The surface this nanobody covers is a patch of loops and neighbouring strands on the Rieske iron-sulfur subunit of a Streptomycetaceae cytochrome bc1 complex. Cysteine, proline, histidine and glycine make up much of it, with a few charged side chains nearby. All structures and binding outcomes here are computed predictions, and none has been checked by experiment.

Target sequence: MTEGATRRTVLATGAAALVAPVAACGGGSSGTGEDLGSTSDVPEGGGKVFKEQKVVVTQPKKDDFKAFSAICTHEGCTVNVVANGTIDCPCHGSKFHIADGSVAHGPATRPLPTKSIKVEKNSIRLT

Starting nanobody: QVQLQESGGGLVQAGGSLRLSCAASGRISGRYNMGWFRQAPGKEREFVAAIFWSYDYTNYADSVKGRFTISRDNAKNTVYLQMNSLKPEDTAVYYCAAVVPRGSGDYDQYWGQGTQVTVSS

Here is the predicted structure of the unmutated complex.
């Protein structure tokens, strides 16, 4: 009779720290009311890409959350980085401002479409 | 299909320098972007630097601008990260990444195994 109350330290070290979040993309659907995640995942002055739902959520100012399509308007690549106040596309280097999705750096020429979200307590939902 | 191999990590004192290399092999086209990400314990992986094929364009995280320089040797399919004026806050596993656009809005993204950089005070 083996009972394994094995500590999860190995799993936390091996799985959570080493598995890239982008590789852990589950099947996503763009449905109304879908829970994206916690507000704590979205840095002030920054943002988080929710790759499965194709949505990027930003917080340009404290408690001011915005959402945009994560689909770059140049050639349709999914953006992957939010840094330095911009949402960045990895394919050709387009950048979009976190405040309004407007183009900060080409080759894209059109802003990211907005997405509707609702923030309740610490949860962010697509609406 | 694409394999990325980092090298050049190690232990260095604050104020010192290291140069990371990342060699790409396998089925890789001549039109791909490369970059560096890093992950400190208990933190999310964060962007460090990228170099783009199409526009000879480089991009840096604000935290490393002026200290780090990304460059590449296309003949060797290798990207470099010269890291100067290192700080303890730069301590992390550094991951090489490659992005290969496939057209129609798709791309493949590849990761290296990572190389540890430790900056002691």

Numbering runs sequentially along each chain, without an antibody numbering scheme. The binder's CDR1, CDR2 and CDR3 loops gather around the target's Pro90, Cys91 and His92, while its framework meets target Val81 and Asn84. Each step changes the binder and compares it with the reference, meaning the best design so far, which is initially the starting sequence.

## Step 1: N33D

Asn33 in the binder's CDR1 hydrogen bonds to the backbone of target Pro90 and Cys91. N33D is predicted to weaken binding greatly, and no reliable pose emerges. Aspartate is nearly the same size as asparagine, but it trades the amide's hydrogen bond donor for a negative charge, probably a poor match for backbone carbonyls. The reference keeps Asn33.

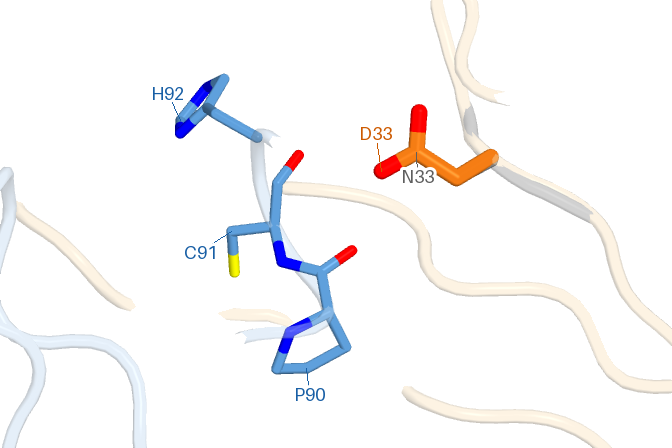
N33D beside target Pro90, Cys91 and His92, with the old side chain in gray, the new one in orange and target residues in blue. Only one of the repeated predictions is pictured each time, with dashes for its possible hydrogen bonds; some don't hold up in repeat predictions, and the text doesn't count them.

## Step 2: Y107K

Tyr107 in CDR3 lies against target Cys77, Thr78, Pro90 and Cys91, and hydrogen bonds to the Thr78 backbone. Under the Y107K variant, interaction with the target is expected to be strongly disfavoured. The binder cannot be placed with confidence. A flexible, charged lysine probably cannot replace a broad ring that covers several uncharged residues, and the substitution is dropped.

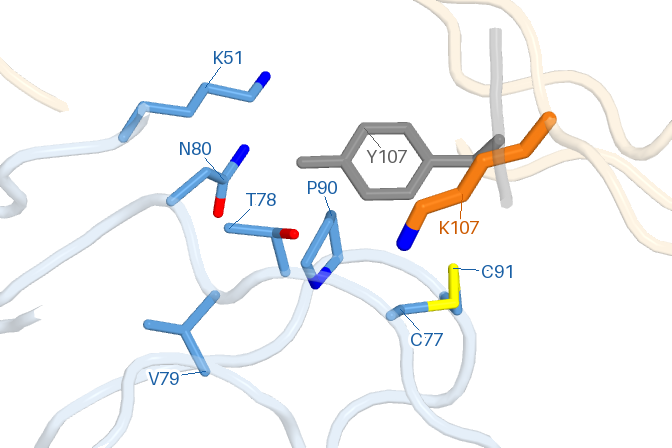
Y107K with target Cys77, Thr78, Pro90, Cys91 and nearby residues.

## Step 3: F52L

Phe52 in CDR2 rests on target Pro90, His92 and Gly93. Against the reference, F52L is a large predicted regression, with no dependable binding geometry. Leucine is still hydrophobic, so the result suggests that this spot needs the area or flatness of the phenyl ring as well. Phe52 stays.

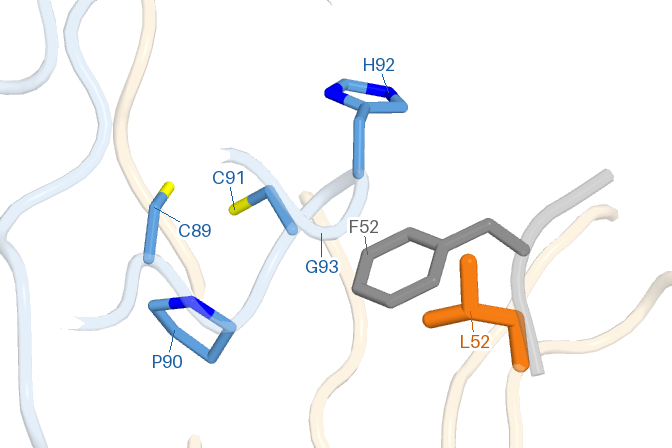
F52L next to the target segment from Cys89 to Gly93.

## Step 4: S104R

Ser104 in CDR3 only grazes target Glu75. S104R improves predicted binding and becomes the reference. The arginine also makes only glancing contact with Glu75, and binder Tyr107 loses its packing against target Thr78, so the contacts do not explain the gain. Attraction between the new positive charge and the glutamate is plausible, though no salt bridge appears.

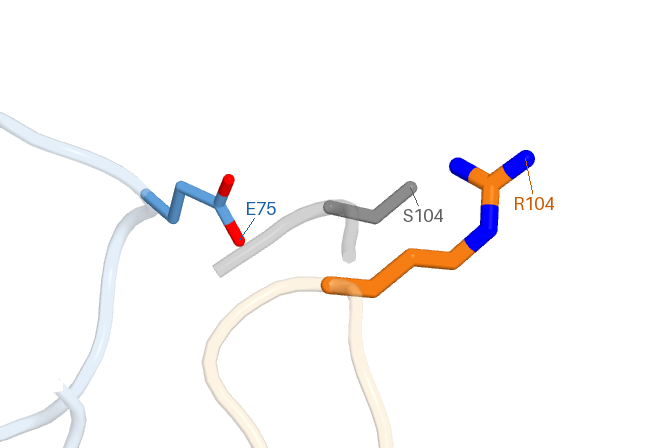
S104R near target Glu75.

## Step 5: Y57L

Tyr57 in CDR2 sits against target Gly93 and His105. With Y57L, the modelled interaction is disfavoured. The pose shifts, and leucine keeps the His105 contact but loses Gly93. The tyrosine ring probably spans the two residues in a way the shorter, branched side chain cannot. The reference is unchanged.

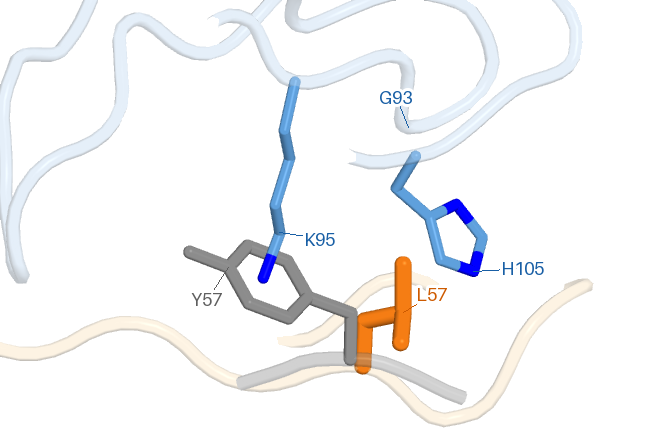
Y57L with target Gly93, Lys95 and His105.

## Step 6: G105H

Gly105 in CDR3 forms a backbone-to-backbone hydrogen bond with target Glu75. G105H comes out as a predicted regression from the reference. The histidine still hydrogen bonds to the Glu75 backbone, but the pairing of the two main chains is gone, and binder Pro101 loses contact with target Cys91. Glycine may allow a loop shape that a bulky side chain disturbs, and it is retained.

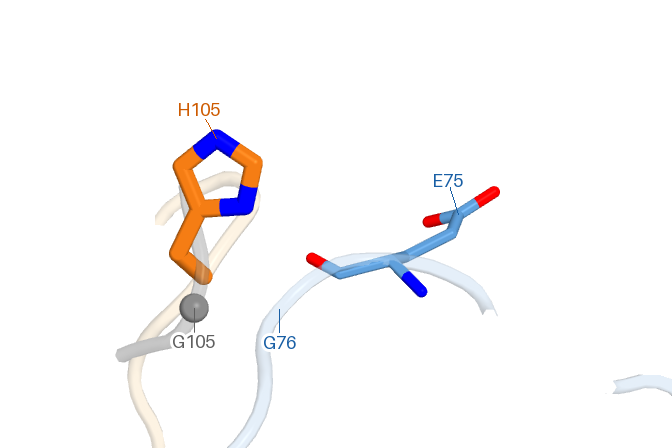
G105H alongside target Glu75 and Gly76.

## Step 7: F52K

In the current reference, binder Phe52 covers target Cys91, His92 and Gly93. F52K sharply weakens predicted binding and leaves the pose uncertain. Lysine removes the ring, as leucine does, and also brings a charge that would be costly to bury here. The missing ring is the simplest explanation for both results, and Phe52 remains.

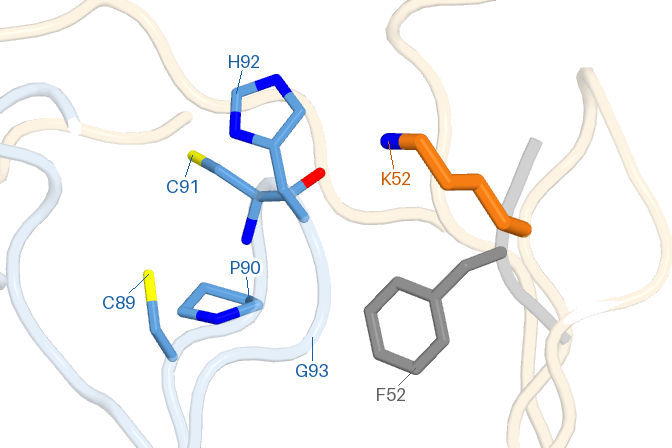
F52K against target Cys89, Pro90, Cys91, His92 and Gly93.

## Step 8: F52N/Q109A

This step changes Phe52, on target Cys91 through Gly93, together with CDR3 Gln109, which just brushes target Asn80. Under F52N/Q109A, interaction is predicted to be heavily disfavoured, and no trustworthy complex results. The earlier substitutions at position 52 make the small, polar asparagine a likely cause, but the effect of Q109A cannot be separated out. Neither is kept.

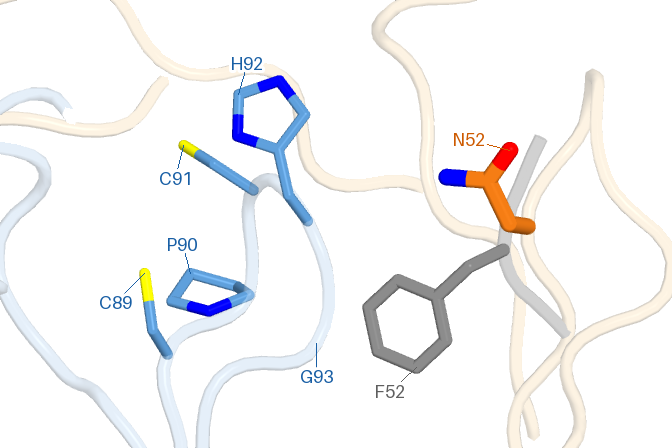
The F52N substitution with target residues Cys89 through Gly93.

## Step 9: P101A/Q109Y

Pro101 in CDR3 touches target Cys91, while Gln109 sits at the fringe of the interface by target Asn80. P101A/Q109Y is a severe predicted regression from the reference, without a credible pose. Alanine might offer Cys91 too little surface or loosen the loop, and tyrosine might crowd the edge of the site. Either could be responsible, and both are discarded.

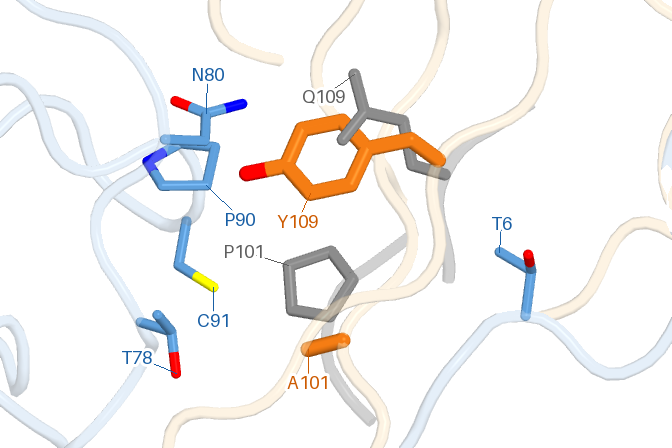
P101A/Q109Y with target Thr78, Asn80, Pro90 and Cys91 among the residues shown.

## Step 10: N59T/V99I

Asn59 in CDR2 hydrogen bonds to target Lys95, and Val99 in CDR3 leans on target Pro90. N59T/V99I is predicted to improve binding, so the pair enters the reference.

Threonine keeps the hydrogen bond and adds packing against Lys95, while isoleucine maintains the Pro90 contact. The pose shifts, and binder Pro101 comes away from target Cys91. Both new side chains offer a little more nonpolar surface, which may give a closer fit, but the gain cannot be assigned to either one.

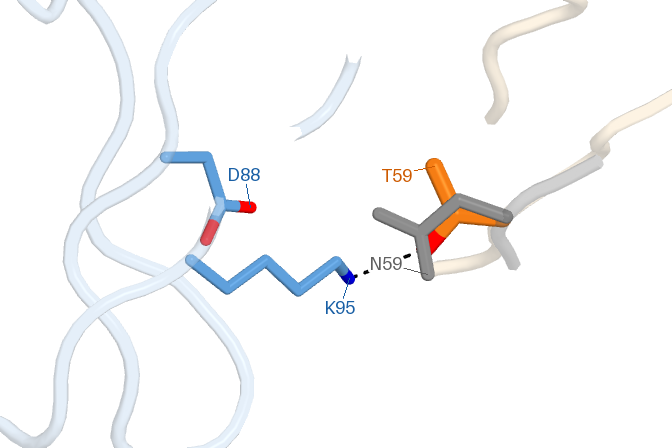
The N59T substitution near target Asp88 and Lys95.

## Step 11: Y57N

Binder Tyr57 still bridges target Gly93 and His105. Under the Y57N variant, the computed interaction is strongly disfavoured. Asparagine only skims target His92 and His105, the binder moves, and framework Asp62 loses both its backbone hydrogen bond and its packing with target Asn84. The ring may therefore help hold an orientation on which more distant contacts depend. The reference keeps Tyr57.

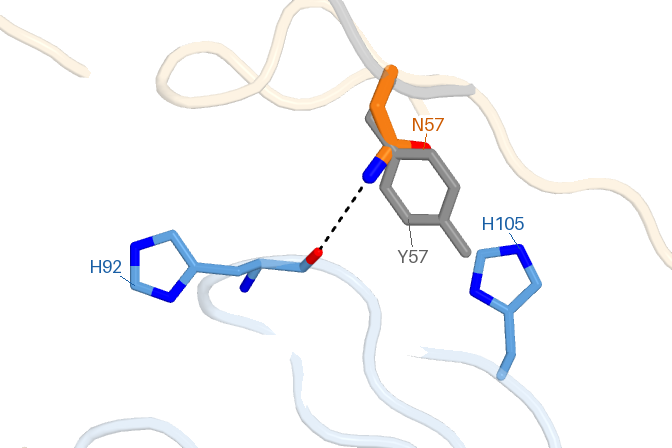
Y57N with target His92 and His105.

## Step 12: N33R

Binder Asn33 continues to hydrogen bond to the backbone of target Pro90 and Cys91. N33R is predicted to fall far below the reference, and no convincing pose is found. Arginine can donate hydrogen bonds, but it is probably too long for this space. Taken with N33D, this suggests a need for a compact, neutral donor, and Asn33 stays.

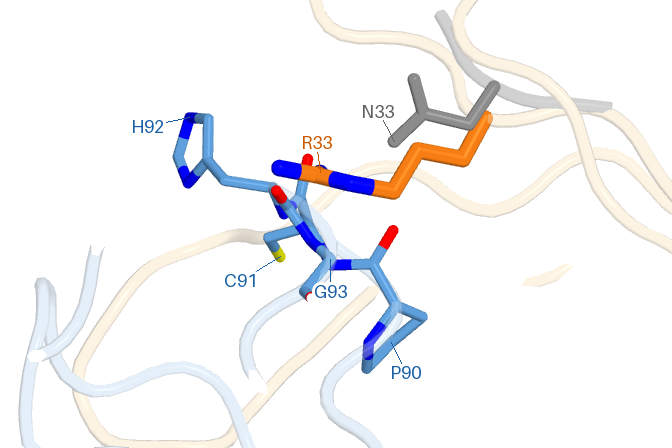
N33R beside target Pro90, Cys91, His92 and Gly93.

## Step 13: P101I

Since step 10, binder Pro101 has had no consistent contact with the target. P101I improves predicted binding and is carried forward. The pose adjusts, and isoleucine packs against target Cys91, restoring a contact at this position. Its longer hydrophobic side chain probably suits the nonpolar cysteine surface, although freeing the backbone from proline could also contribute.

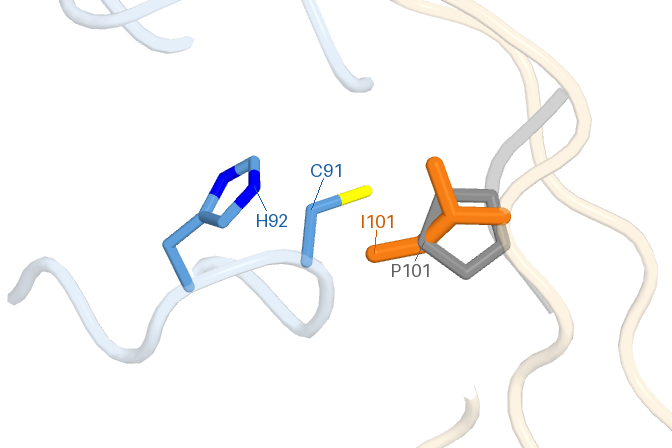
P101I next to target Cys91 and His92.

## Step 14: R104D/Y107S

In this reference, binder Arg104 lies against target Glu75. Tyr107 covers target Cys77, Pro90 and Cys91 and hydrogen bonds to the Thr78 backbone. With R104D/Y107S, interaction is expected to be greatly disfavoured, and the binder's placement becomes unreliable. Aspartate would put a like charge near Glu75, and serine would leave the ring's space mostly empty. Their shares of the loss are unknown, and neither is adopted.

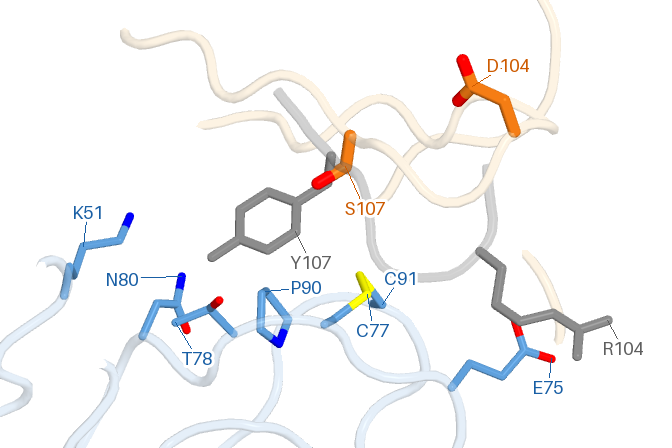
R104D/Y107S with target Glu75, Cys77, Thr78, Pro90, Cys91 and surrounding residues.

## Step 15: D106E/Y107E

Asp106 in CDR3 makes marginal contact with target Cys77, next to Tyr107 with its packing and its bond to the target's Thr78 backbone. D106E/Y107E is a major predicted regression and yields no well-defined complex. Replacing the ring with a carboxylate is the more drastic change and the likelier cause, given Y107K, but D106E is not tested alone. The reference stands.

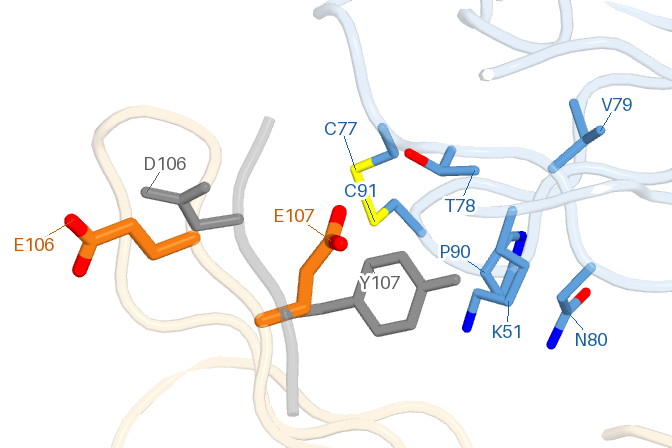
D106E/Y107E near target Cys77, Thr78, Pro90 and Cys91.

## Step 16: F52H/Y107M

Binder Phe52 now spans target Pro90 through Gly93, while Tyr107 contacts Cys77, Thr78, Pro90 and Cys91. F52H/Y107M is predicted to weaken binding substantially, with no pose that can be trusted. Histidine keeps a ring but is smaller and more polar, and methionine is hydrophobic but lacks both ring and hydroxyl. These partial likenesses seem insufficient in combination, though either alone might be tolerated. Both original residues stay.

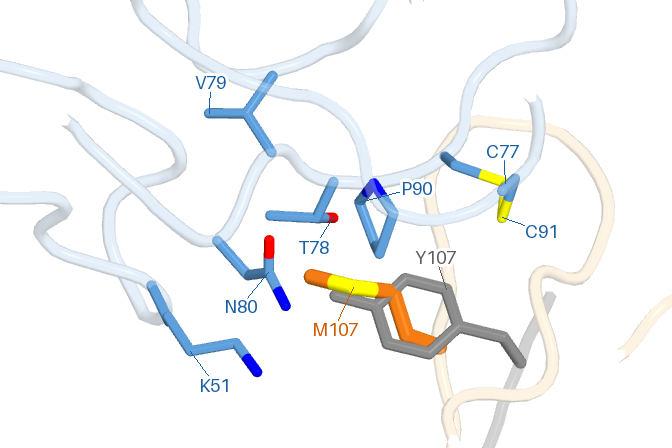
The Y107M substitution with target Cys77, Thr78, Pro90, Cys91 and their neighbours.

## Step 17: R104Y

Binder Arg104 rests against target Glu75. Under R104Y, the modelled interaction is strongly disfavoured. The tyrosine finds no lasting contact with the target, so bulk alone does not appear to be what arginine offers. A positive charge on a flexible side chain probably suits the glutamate better, and Arg104 is retained.

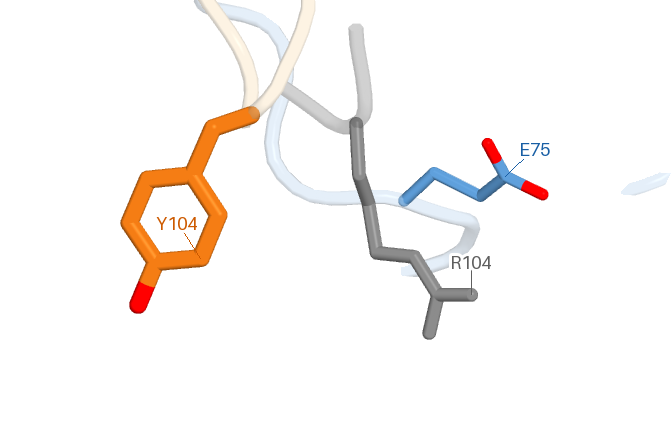
R104Y by target Glu75.

## Step 18: Y57S/I101V

Binder Tyr57 contacts target Gly93 and His105, and Ile101 contacts target Cys91. Y57S/I101V is a predicted regression from the reference and is not kept.

Serine makes no stable target contact, while valine still reaches Cys91. The pose shifts and binder Phe52 loses its own contact with Cys91. Removing the tyrosine ring is a plausible cause, though valine may contribute. The drop is milder than with Y57N, so side chain size alone does not account for the results at position 57.

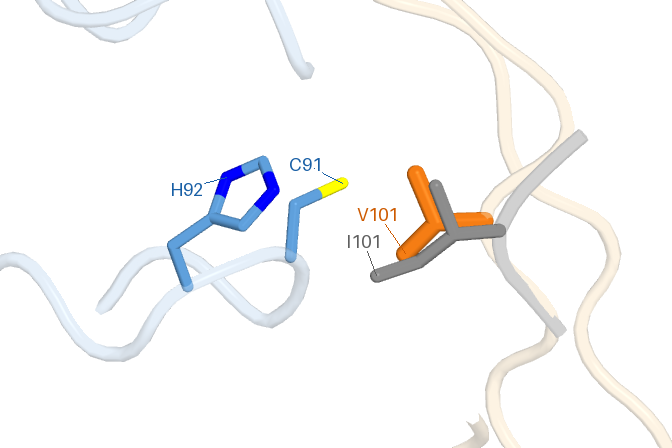
The I101V substitution beside target Cys91 and His92.

## The resulting design

The best design is the reference from step 13, carrying N59T/V99I/P101I/S104R. Its interface is modelled with confidence, and it is predicted to bind far better than the starting nanobody.

Final sequence: QVQLQESGGGLVQAGGSLRLSCAASGRISGRYNMGWFRQAPGKEREFVAAIFWSYDYTTYADSVKGRFTISRDNAKNTVYLQMNSLKPEDTAVYYCAAIVIRGRGDYDQYWGQGTQVTVSS

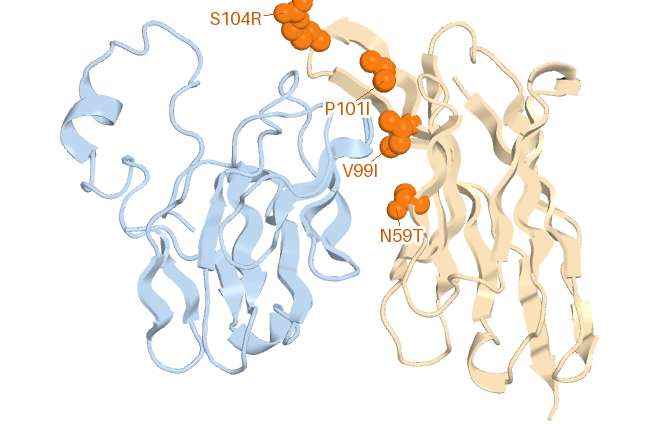
The whole final complex, with the target in pale blue, the binder in pale orange and the side chains that differ from the start as orange spheres.

## What this target wants from a binder

The predictions favour a binder that encloses the target's Pro90 to Gly93 loop with aromatic rings and one compact polar side chain. Phe52 covers that loop, Asn33 hydrogen bonds to its backbone, and Tyr107 links it to target Cys77 and Thr78. Every variant that alters one of these three loses a reliable pose. Tyr57 is also preferred, probably because its ring reaches both Gly93 and His105 on the target.

The predicted gains come from around that core. They favour hydrophobic isoleucine at binder position 101 against target Cys91, and positively charged arginine at 104 near Glu75. Thr59 at target Lys95 and Ile99 at Pro90 are supported as a pair. Glycine is preferred at binder position 105, where the main chain pairs with that of Glu75.

Binder Tyr55 also packs against target His92 and Pro107, framework Phe37 and Phe47 cover Val81, and Tyr60 and Asp62 make backbone hydrogen bonds to Asn84. These positions are never varied, so their preferences are unknown.

The predictions argue against charges at binder positions 33, 52 and 107, against replacing the rings at 52 and 57 even with leucine, and against bulky residues such as tyrosine at 104 or histidine at 105.